# Reshaping a minibinder against a zinc ribbon protein

A phenylalanine on one of the target's helices is the landmark of this site, with side chains from two binder helices gathered around it. The target is a zinc ribbon domain-containing protein from Alphaproteobacteria, and its partner is a 91-residue minibinder.

Target sequence: MSLLCQSCGMPFSRSGLAHGHESDGSPSADYCALCYDGGVFLQPAMKRTSMQHLVMHSFEREGWPNAAAWAATRHIAFLKRWRGTKTPQT

Starting binder: DVDELVAKALEIRLLFFMLMDKFMALAKEDPPDSPAAIQIRKDGADVSSKITNVMSKLLHIKDNGITDPDILRKLRGEMLAVINQIKSLLN

A model of the two together, with the target as the first chain:
Amino acid sequence: MSLLCQSCGMPFSRSGLAHGHESDGSPSADYCALCYDGGVFLQPAMKRTSMQHLVMHSFEREGWPNAAAWAATRHIAFLKRWRGTKTPQT
Amino acid sequence: DVDELVAKALEIRLLFFMLMDKFMALAKEDPPDSPAAIQIRKDGADVSSKITNVMSKLLHIKDNGITDPDILRKLRGEMLAVINQIKSLLN
Repeated sequence: MSLLCQSCGMPFSRSGLAHGHESDGSPSADYCALCYDGGVFLQPAMKRTSMQHLVMHSFEREGWPNAAAWAATRHIAFLKRWRGTKTPQT
Repeated sequence: DVDELVAKALEIRLLFFMLMDKFMALAKEDPPDSPAAIQIRKDGADVSSKITNVMSKLLHIKDNGITDPDILRKLRGEMLAVINQIKSLLN
């Protein structure tokens, strides 16, 4: 079992963060229920940078300074969901 | 190797979560302009800057497929220094 959700990067130790489930109903080792269920990502078109901003703003709503919230979301680039994704080139 | 550095990045993130939980709790105990609250914010900003720096370097290495062992070893040392700084602040 991963210590962090490999999509949103939140620790499973956080209260209320449950593992998602695979299509056969088994618990996902890697993804939380907010990101993943039934063997699929609930927001399959989400971009890595959008996930980073979403989580960053969640920390800011908890009272984290902007720089700390930014620092806390840099690791999302290395999570299993996002490893094959490069920074977009326009 | 890069997988080891990624594992350290995740360790840094877990430790940083613990540190920020501690700092947010301590900030409730003091007025925001007190010397203790100012020091908490300074330490948090310093760690945040160092985390952002090492994560940016690791992303550059991953995106460009850098395998030079001297580059990877130097970054590993920088990441260990961040880990040790966070552990010191948690004590």

That phenylalanine is target F78. Binder helix 1 runs from it past target H75 and P11 to W64, while helix 2 follows the target from A67 back to F78. Every structure and every change in binding here is a prediction, with no measurement behind it. Each step makes a swap or two in the parent sequence, meaning the best design so far.

## Step 1: M55Y

Binder M55, on helix 2, lies against target R74, H75 and F78. With tyrosine here, the prediction is a far worse binder. The ring reaches the same residues, but helix 1 contacts rearrange, and binder A9, L10 and L14 each lose a partner. A rigid ring may fit only by shifting the binder.

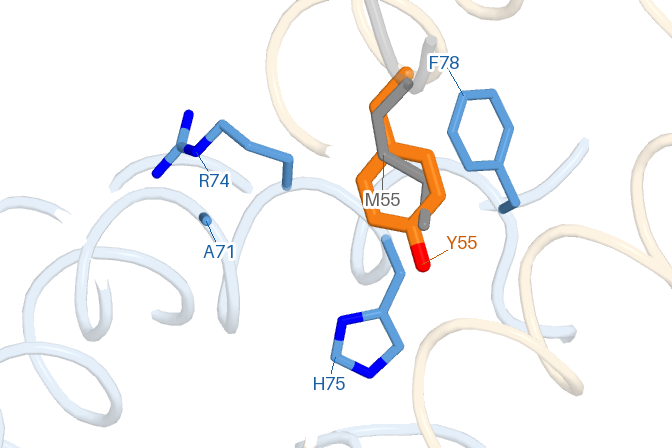
M55Y beside target R74, H75 and F78, with the old side chain gray, the new one orange and target residues blue. Throughout, dashed lines are the polar contacts of just the one model drawn; the text goes by what most predictions agree on, which may be fewer bonds.

## Step 2: F17Y

Binder F17, on helix 1, sits among target P11, R14, F59 and W64. Where F17Y is made, predicted affinity is preserved, and the parent sequence stands. Tyrosine touches target M10 and trades packing against R14 for a hydrogen bond, which perhaps only repays the cost of taking water off the hydroxyl.

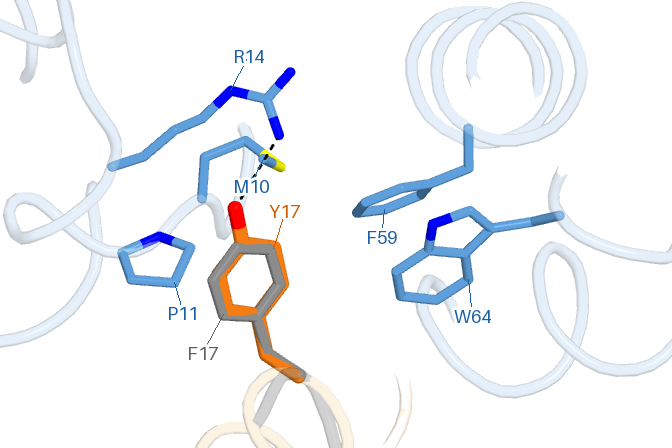
F17Y among target M10, P11, R14, F59 and W64.

## Step 3: K62E

Binder K62, on helix 2, rests on target F78. Reversing its charge with K62E leaves an equally good binder in the model, so lysine stays. The glutamate leaves F78 for a salt bridge with target R83, which binder D3 also engages. Water probably competes well for these charges, leaving little net gain.

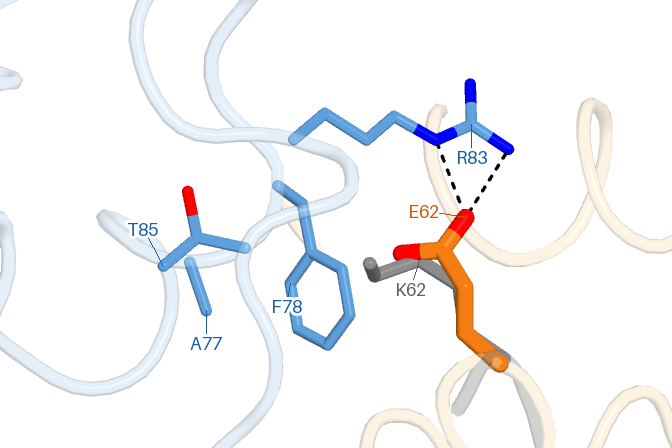
K62E near target F78 and R83.

## Step 4: S48F

Binder S48 is a small helix 2 residue against target A67. Swapping in phenylalanine is expected to leave a much weaker binder. The ring touches target A67 and A68, but binder L10 and L14 lose contacts farther along. Bulk where the helices run close probably levers the interface out of position.

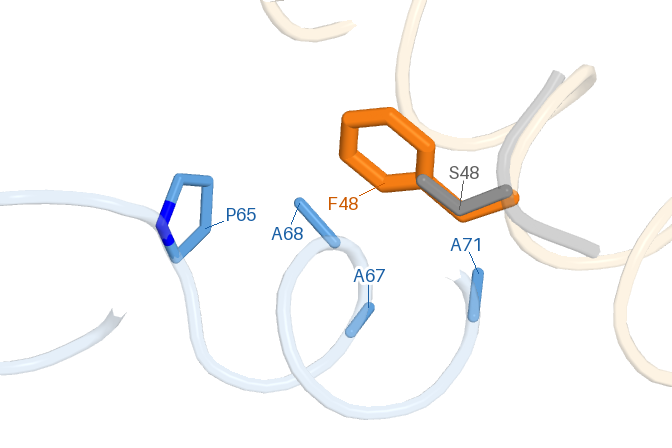
S48F beside target P65, A67, A68 and A71.

## Step 5: M55I/L59V

Binder M55 and L59 both meet target F78, with M55 also covering R74 and H75. Making them isoleucine and valine gives a far worse predicted binder. Both keep their partners, although contacts shift along helix 1. These beta-branched residues may fill the space poorly or suit the helix less, and neither can be blamed alone.

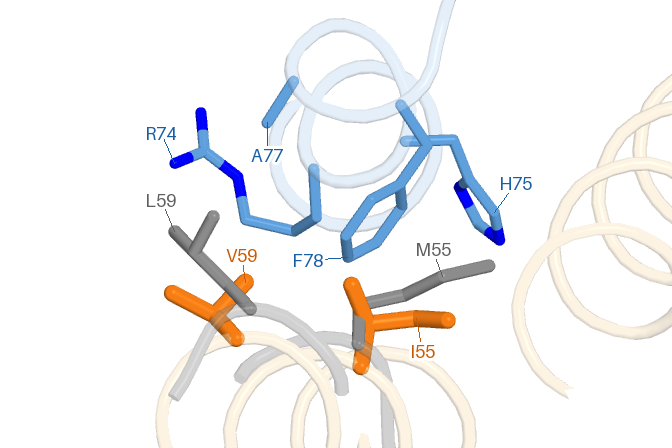
M55I/L59V against target R74, H75, A77 and F78.

## Step 6: L14T

Binder L14, on helix 1, covers the target loop residues L3, L4 and P11. Where L14T is made, computed affinity drops. Threonine holds no lasting contact, and binder L10 also lets go of target L4. It seems too short and polar for this greasy patch.

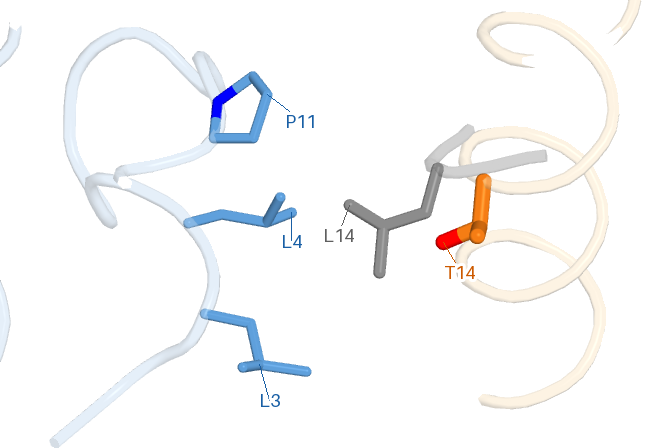
L14T opposite target L3, L4 and P11.

## Step 7: F17L/L59M

Binder F17 contacts target P11, R14, F59 and W64, while binder L59 leans on target F78. F17L/L59M leaves the binder weaker in the prediction. The new leucine loses target R14, which pairs with binder D21, and the methionine adds target A77 while binder M55 loses H75. Poorer packing at either site could be responsible.

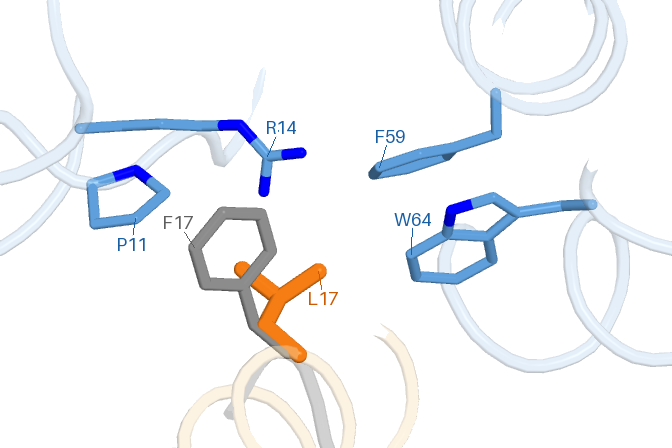
F17L among target P11, R14, F59 and W64.

## Step 8: L14F/M20V

On helix 1, binder L14 meets target L3, L4 and P11, and binder M20 meets target W64 and A68. Swapping in L14F/M20V is predicted to weaken binding greatly. Phenylalanine only grazes L4, and valine keeps W64 but loses A68. Either loss could matter, and hydrophobicity alone seems insufficient without the shape and reach to match.

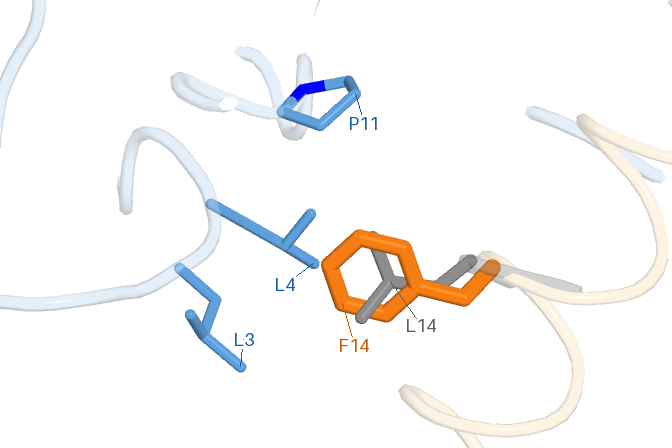
L14F opposite target L3, L4 and P11.

## Step 9: V6A/K62N

Binder V6 and K62 approach target F78 from helices 1 and 2. V6A/K62N gives a worse modelled binder. Both replacements still touch F78, but binder A9 loses it and binder L10 loses target L4. The shorter pair probably offers the ring less nonpolar surface.

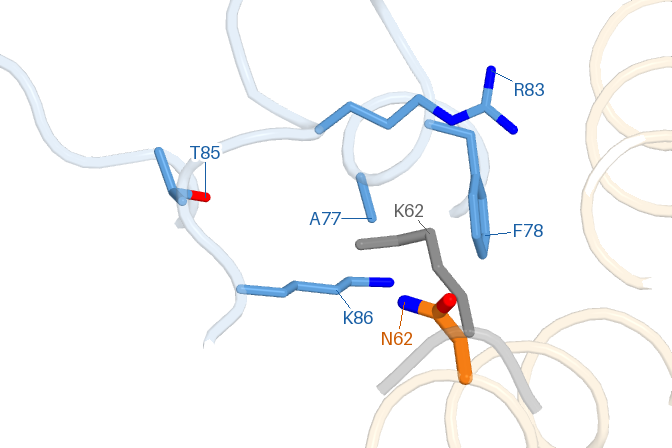
K62N near target A77, F78 and R83.

## Step 10: R13G

Binder R13, on helix 1, lies against target F59, A72 and H75 and hydrogen-bonds to the A72 backbone. Where R13G is made, predicted affinity climbs, and this becomes the parent sequence.

Glycine only brushes H75, but its neighbours adjust: binder L10 trades target L4 for F78 and L79, and binder F17 gains target M10. Burying a large charged residue in this mostly nonpolar spot may cost more than its hydrogen bond returns, and removing it may let helix 1 settle.

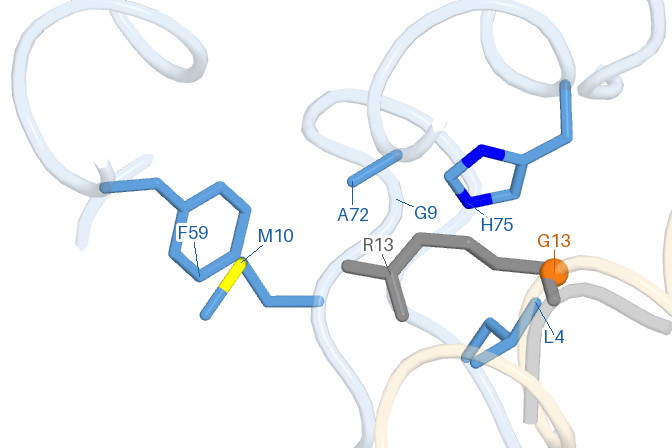
R13G near target F59, A72 and H75.

## Step 11: A9I/M20L

On helix 1, binder A9 touches target F78, and binder M20 touches target W64 and A68. With A9I/M20L, the prediction is a far worse binder. Isoleucine adds target H75 and leucine exchanges A68 for target F59, while binder F16, F17 and M24 each lose a contact. Crowding at position 9 and repacking around position 20 are both plausible causes.

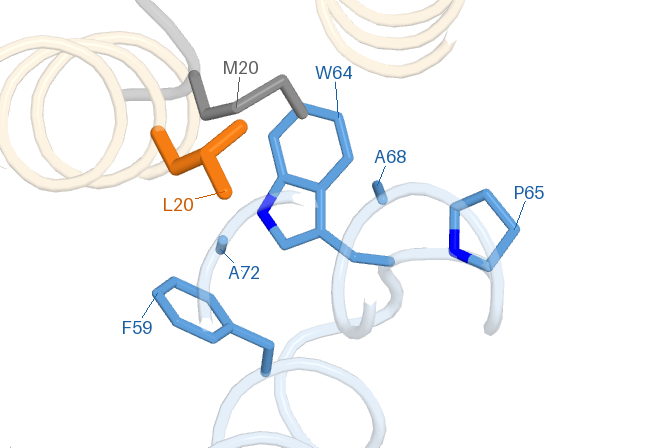
M20L beside target F59, W64 and A68.

## Step 12: S48A

In the current parent sequence, binder S48 only skims target A67, A68 and A71. S48A leaves predicted binding about as strong and is not kept. Alanine makes the same light contacts, suggesting that small size matters here more than the hydroxyl.

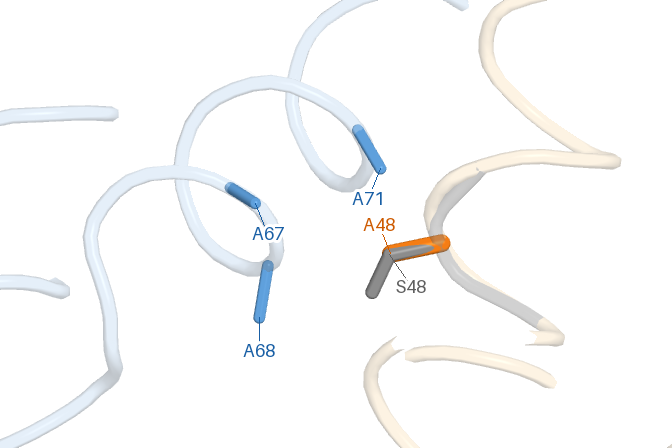
S48A facing target A67, A68 and A71.

## Step 13: F16M

Binder F16, on helix 1, lies across target A68, A71 and A72. Swapping in methionine is expected to leave an equally good binder, so F16 stays. Methionine keeps A68 and A72, and a flexible nonpolar chain apparently covers this alanine surface well enough.

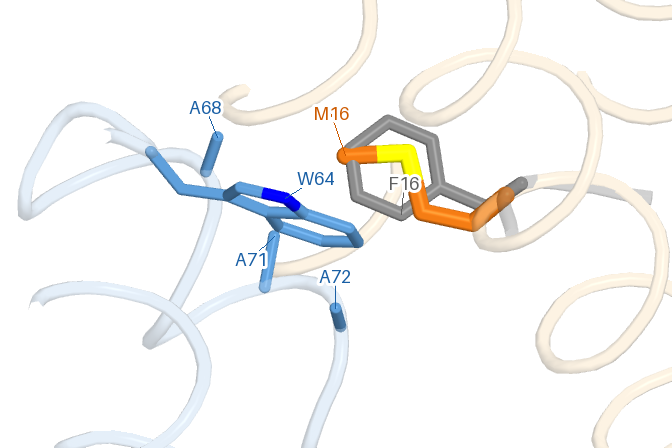
F16M over target A68, A71 and A72.

## Step 14: M20L

Binder M20, against target W64 and A68, now changes to leucine alone. The model shows essentially no change in binding, and methionine stays. Leucine again moves from A68 to target F59, with the same losses at binder F16, F17 and M24 as in step 11. Since these are tolerated, that earlier drop points to A9I, alone or in combination, perhaps crowding target H75 and F78.

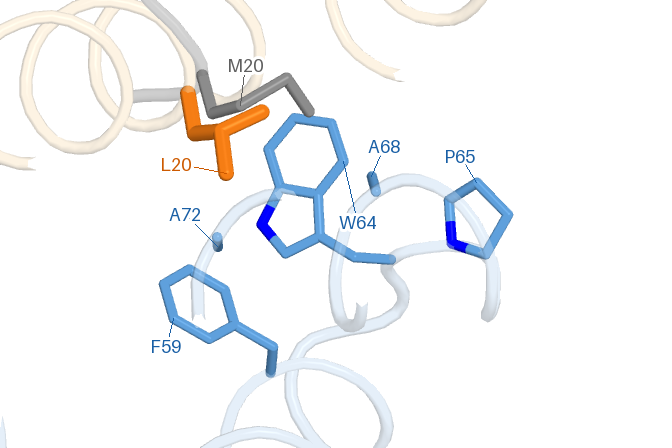
M20L with target F59, W64, P65, A68 and A72.

## Step 15: F16W/L58I

Binder F16 covers target A68, A71 and A72, and binder L58, on helix 2, touches target F78. Where F16W/L58I is made, computed affinity holds level, and the parent sequence stands. Both keep their partners, and tryptophan adds a hydrogen bond to the A68 backbone. Any gain may be offset as binder L10 loses target L79 and binder T52 loses target W70.

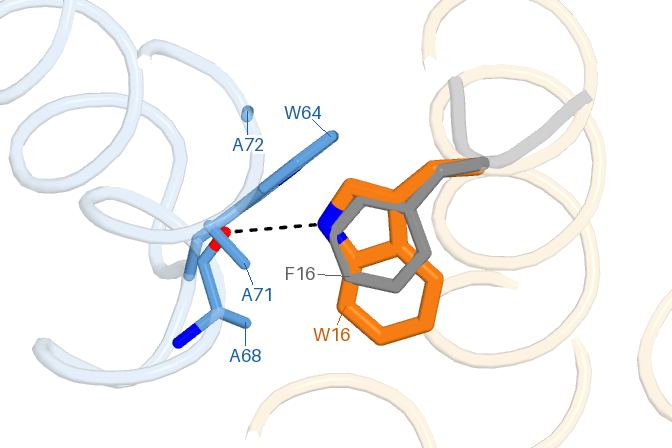
F16W beside target W64, A68, A71 and A72.

## Step 16: M55G/L59F

Binder M55 spans target R74, H75 and F78, with binder L59 a turn away on F78. M55G/L59F leaves a weaker predicted binder. Glycine scarcely reaches F78, the new phenylalanine meets target A77 and F78, and binder V6 loses F78. The added ring probably cannot make up for the space that methionine vacates, though the swaps are not separated.

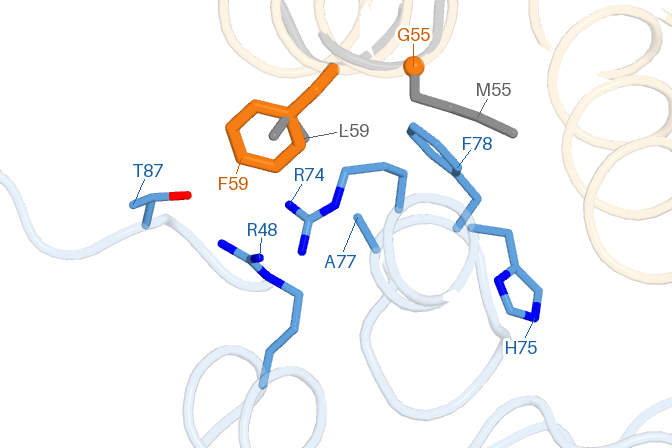
M55G/L59F near target R74, H75, A77 and F78.

## Step 17: I40R/I51V

On helix 2, binder I40 has no stable target contact, and binder I51 rests on target A71. Swapping in I40R/I51V is predicted to give a stronger binder, and both join R13G in the parent sequence.

Valine keeps A71, arginine finds no steady partner, and binder M24 loses target G63. These contacts do not explain the gain or show which swap supplies it.

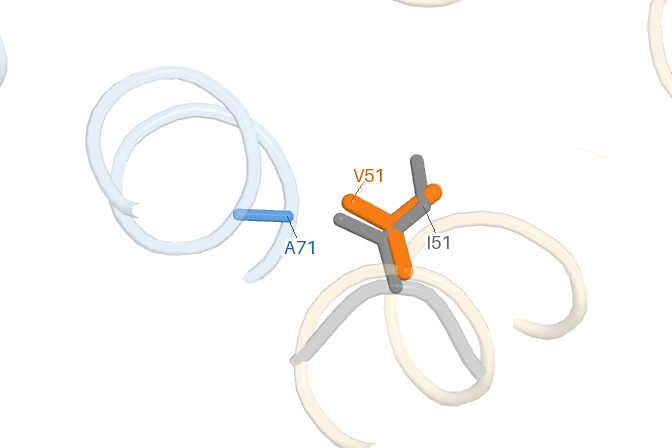
I51V against target A71.

## Step 18: F17I

Binder F17 now contacts target M10, P11, R14, F59 and W64. With F17I, the prediction is a better binder, and the swap is kept. Isoleucine retains P11, F59 and W64 and releases M10 and R14, and binder D21 forms a salt bridge with target R14.

That bridge also appears in the weaker designs of steps 4, 5 and 7, so it is no guarantee of improvement. Isoleucine may simply fit this hydrophobic cluster better than either aromatic ring. Leucine is not a clean comparison, because it comes with L59M in an earlier parent sequence.

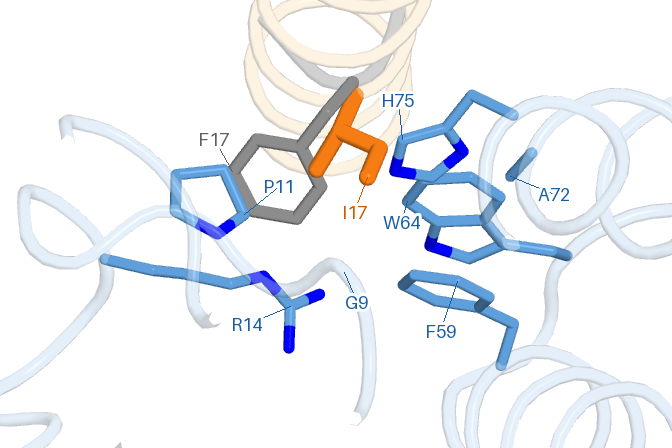
F17I among target P11, R14, F59 and W64.

## The final design: R13G/F17I/I40R/I51V

The best design carries these four swaps. It is predicted to bind far better than the start, and its interface is modelled with confidence.

Final binder: DVDELVAKALEIGLLFIMLMDKFMALAKEDPPDSPAAIQRRKDGADVSSKVTNVMSKLLHIKDNGITDPDILRKLRGEMLAVINQIKSLLN

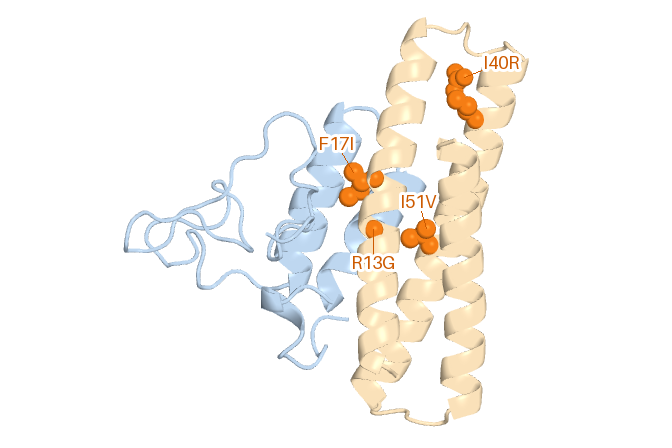
The final complex, with the target pale blue, the binder pale orange and side chains that differ from the start as orange spheres.

## What this target wants

The predictions favor a closely fitted, mostly nonpolar face. Binder V6, A9, L10, M55, L58, L59 and K62 surround target F78. Methionine is the safest choice at 55, since every design replacing it fares worse, though only tyrosine is tried alone. Leucine at binder position 14 suits target L3, L4 and P11, which threonine and phenylalanine both fail to cover.

Around target F59 and W64, the models prefer isoleucine at binder position 17 and accept methionine or leucine at 20, with binder M24 on W64 and binder D21 paired with target R14. Binder position 16 tolerates several sizeable hydrophobic side chains over the target's alanines. Glycine is favored over arginine at binder position 13, and R40 and V51 are supported only as a pair.

The predictions argue against bulk at binder position 48, and probably at 9, and against trimming the side chains around target F78. Extra hydrogen bonds and salt bridges bring no dependable gain in predicted affinity, so the fit of the hydrophobic side chains deserves attention first.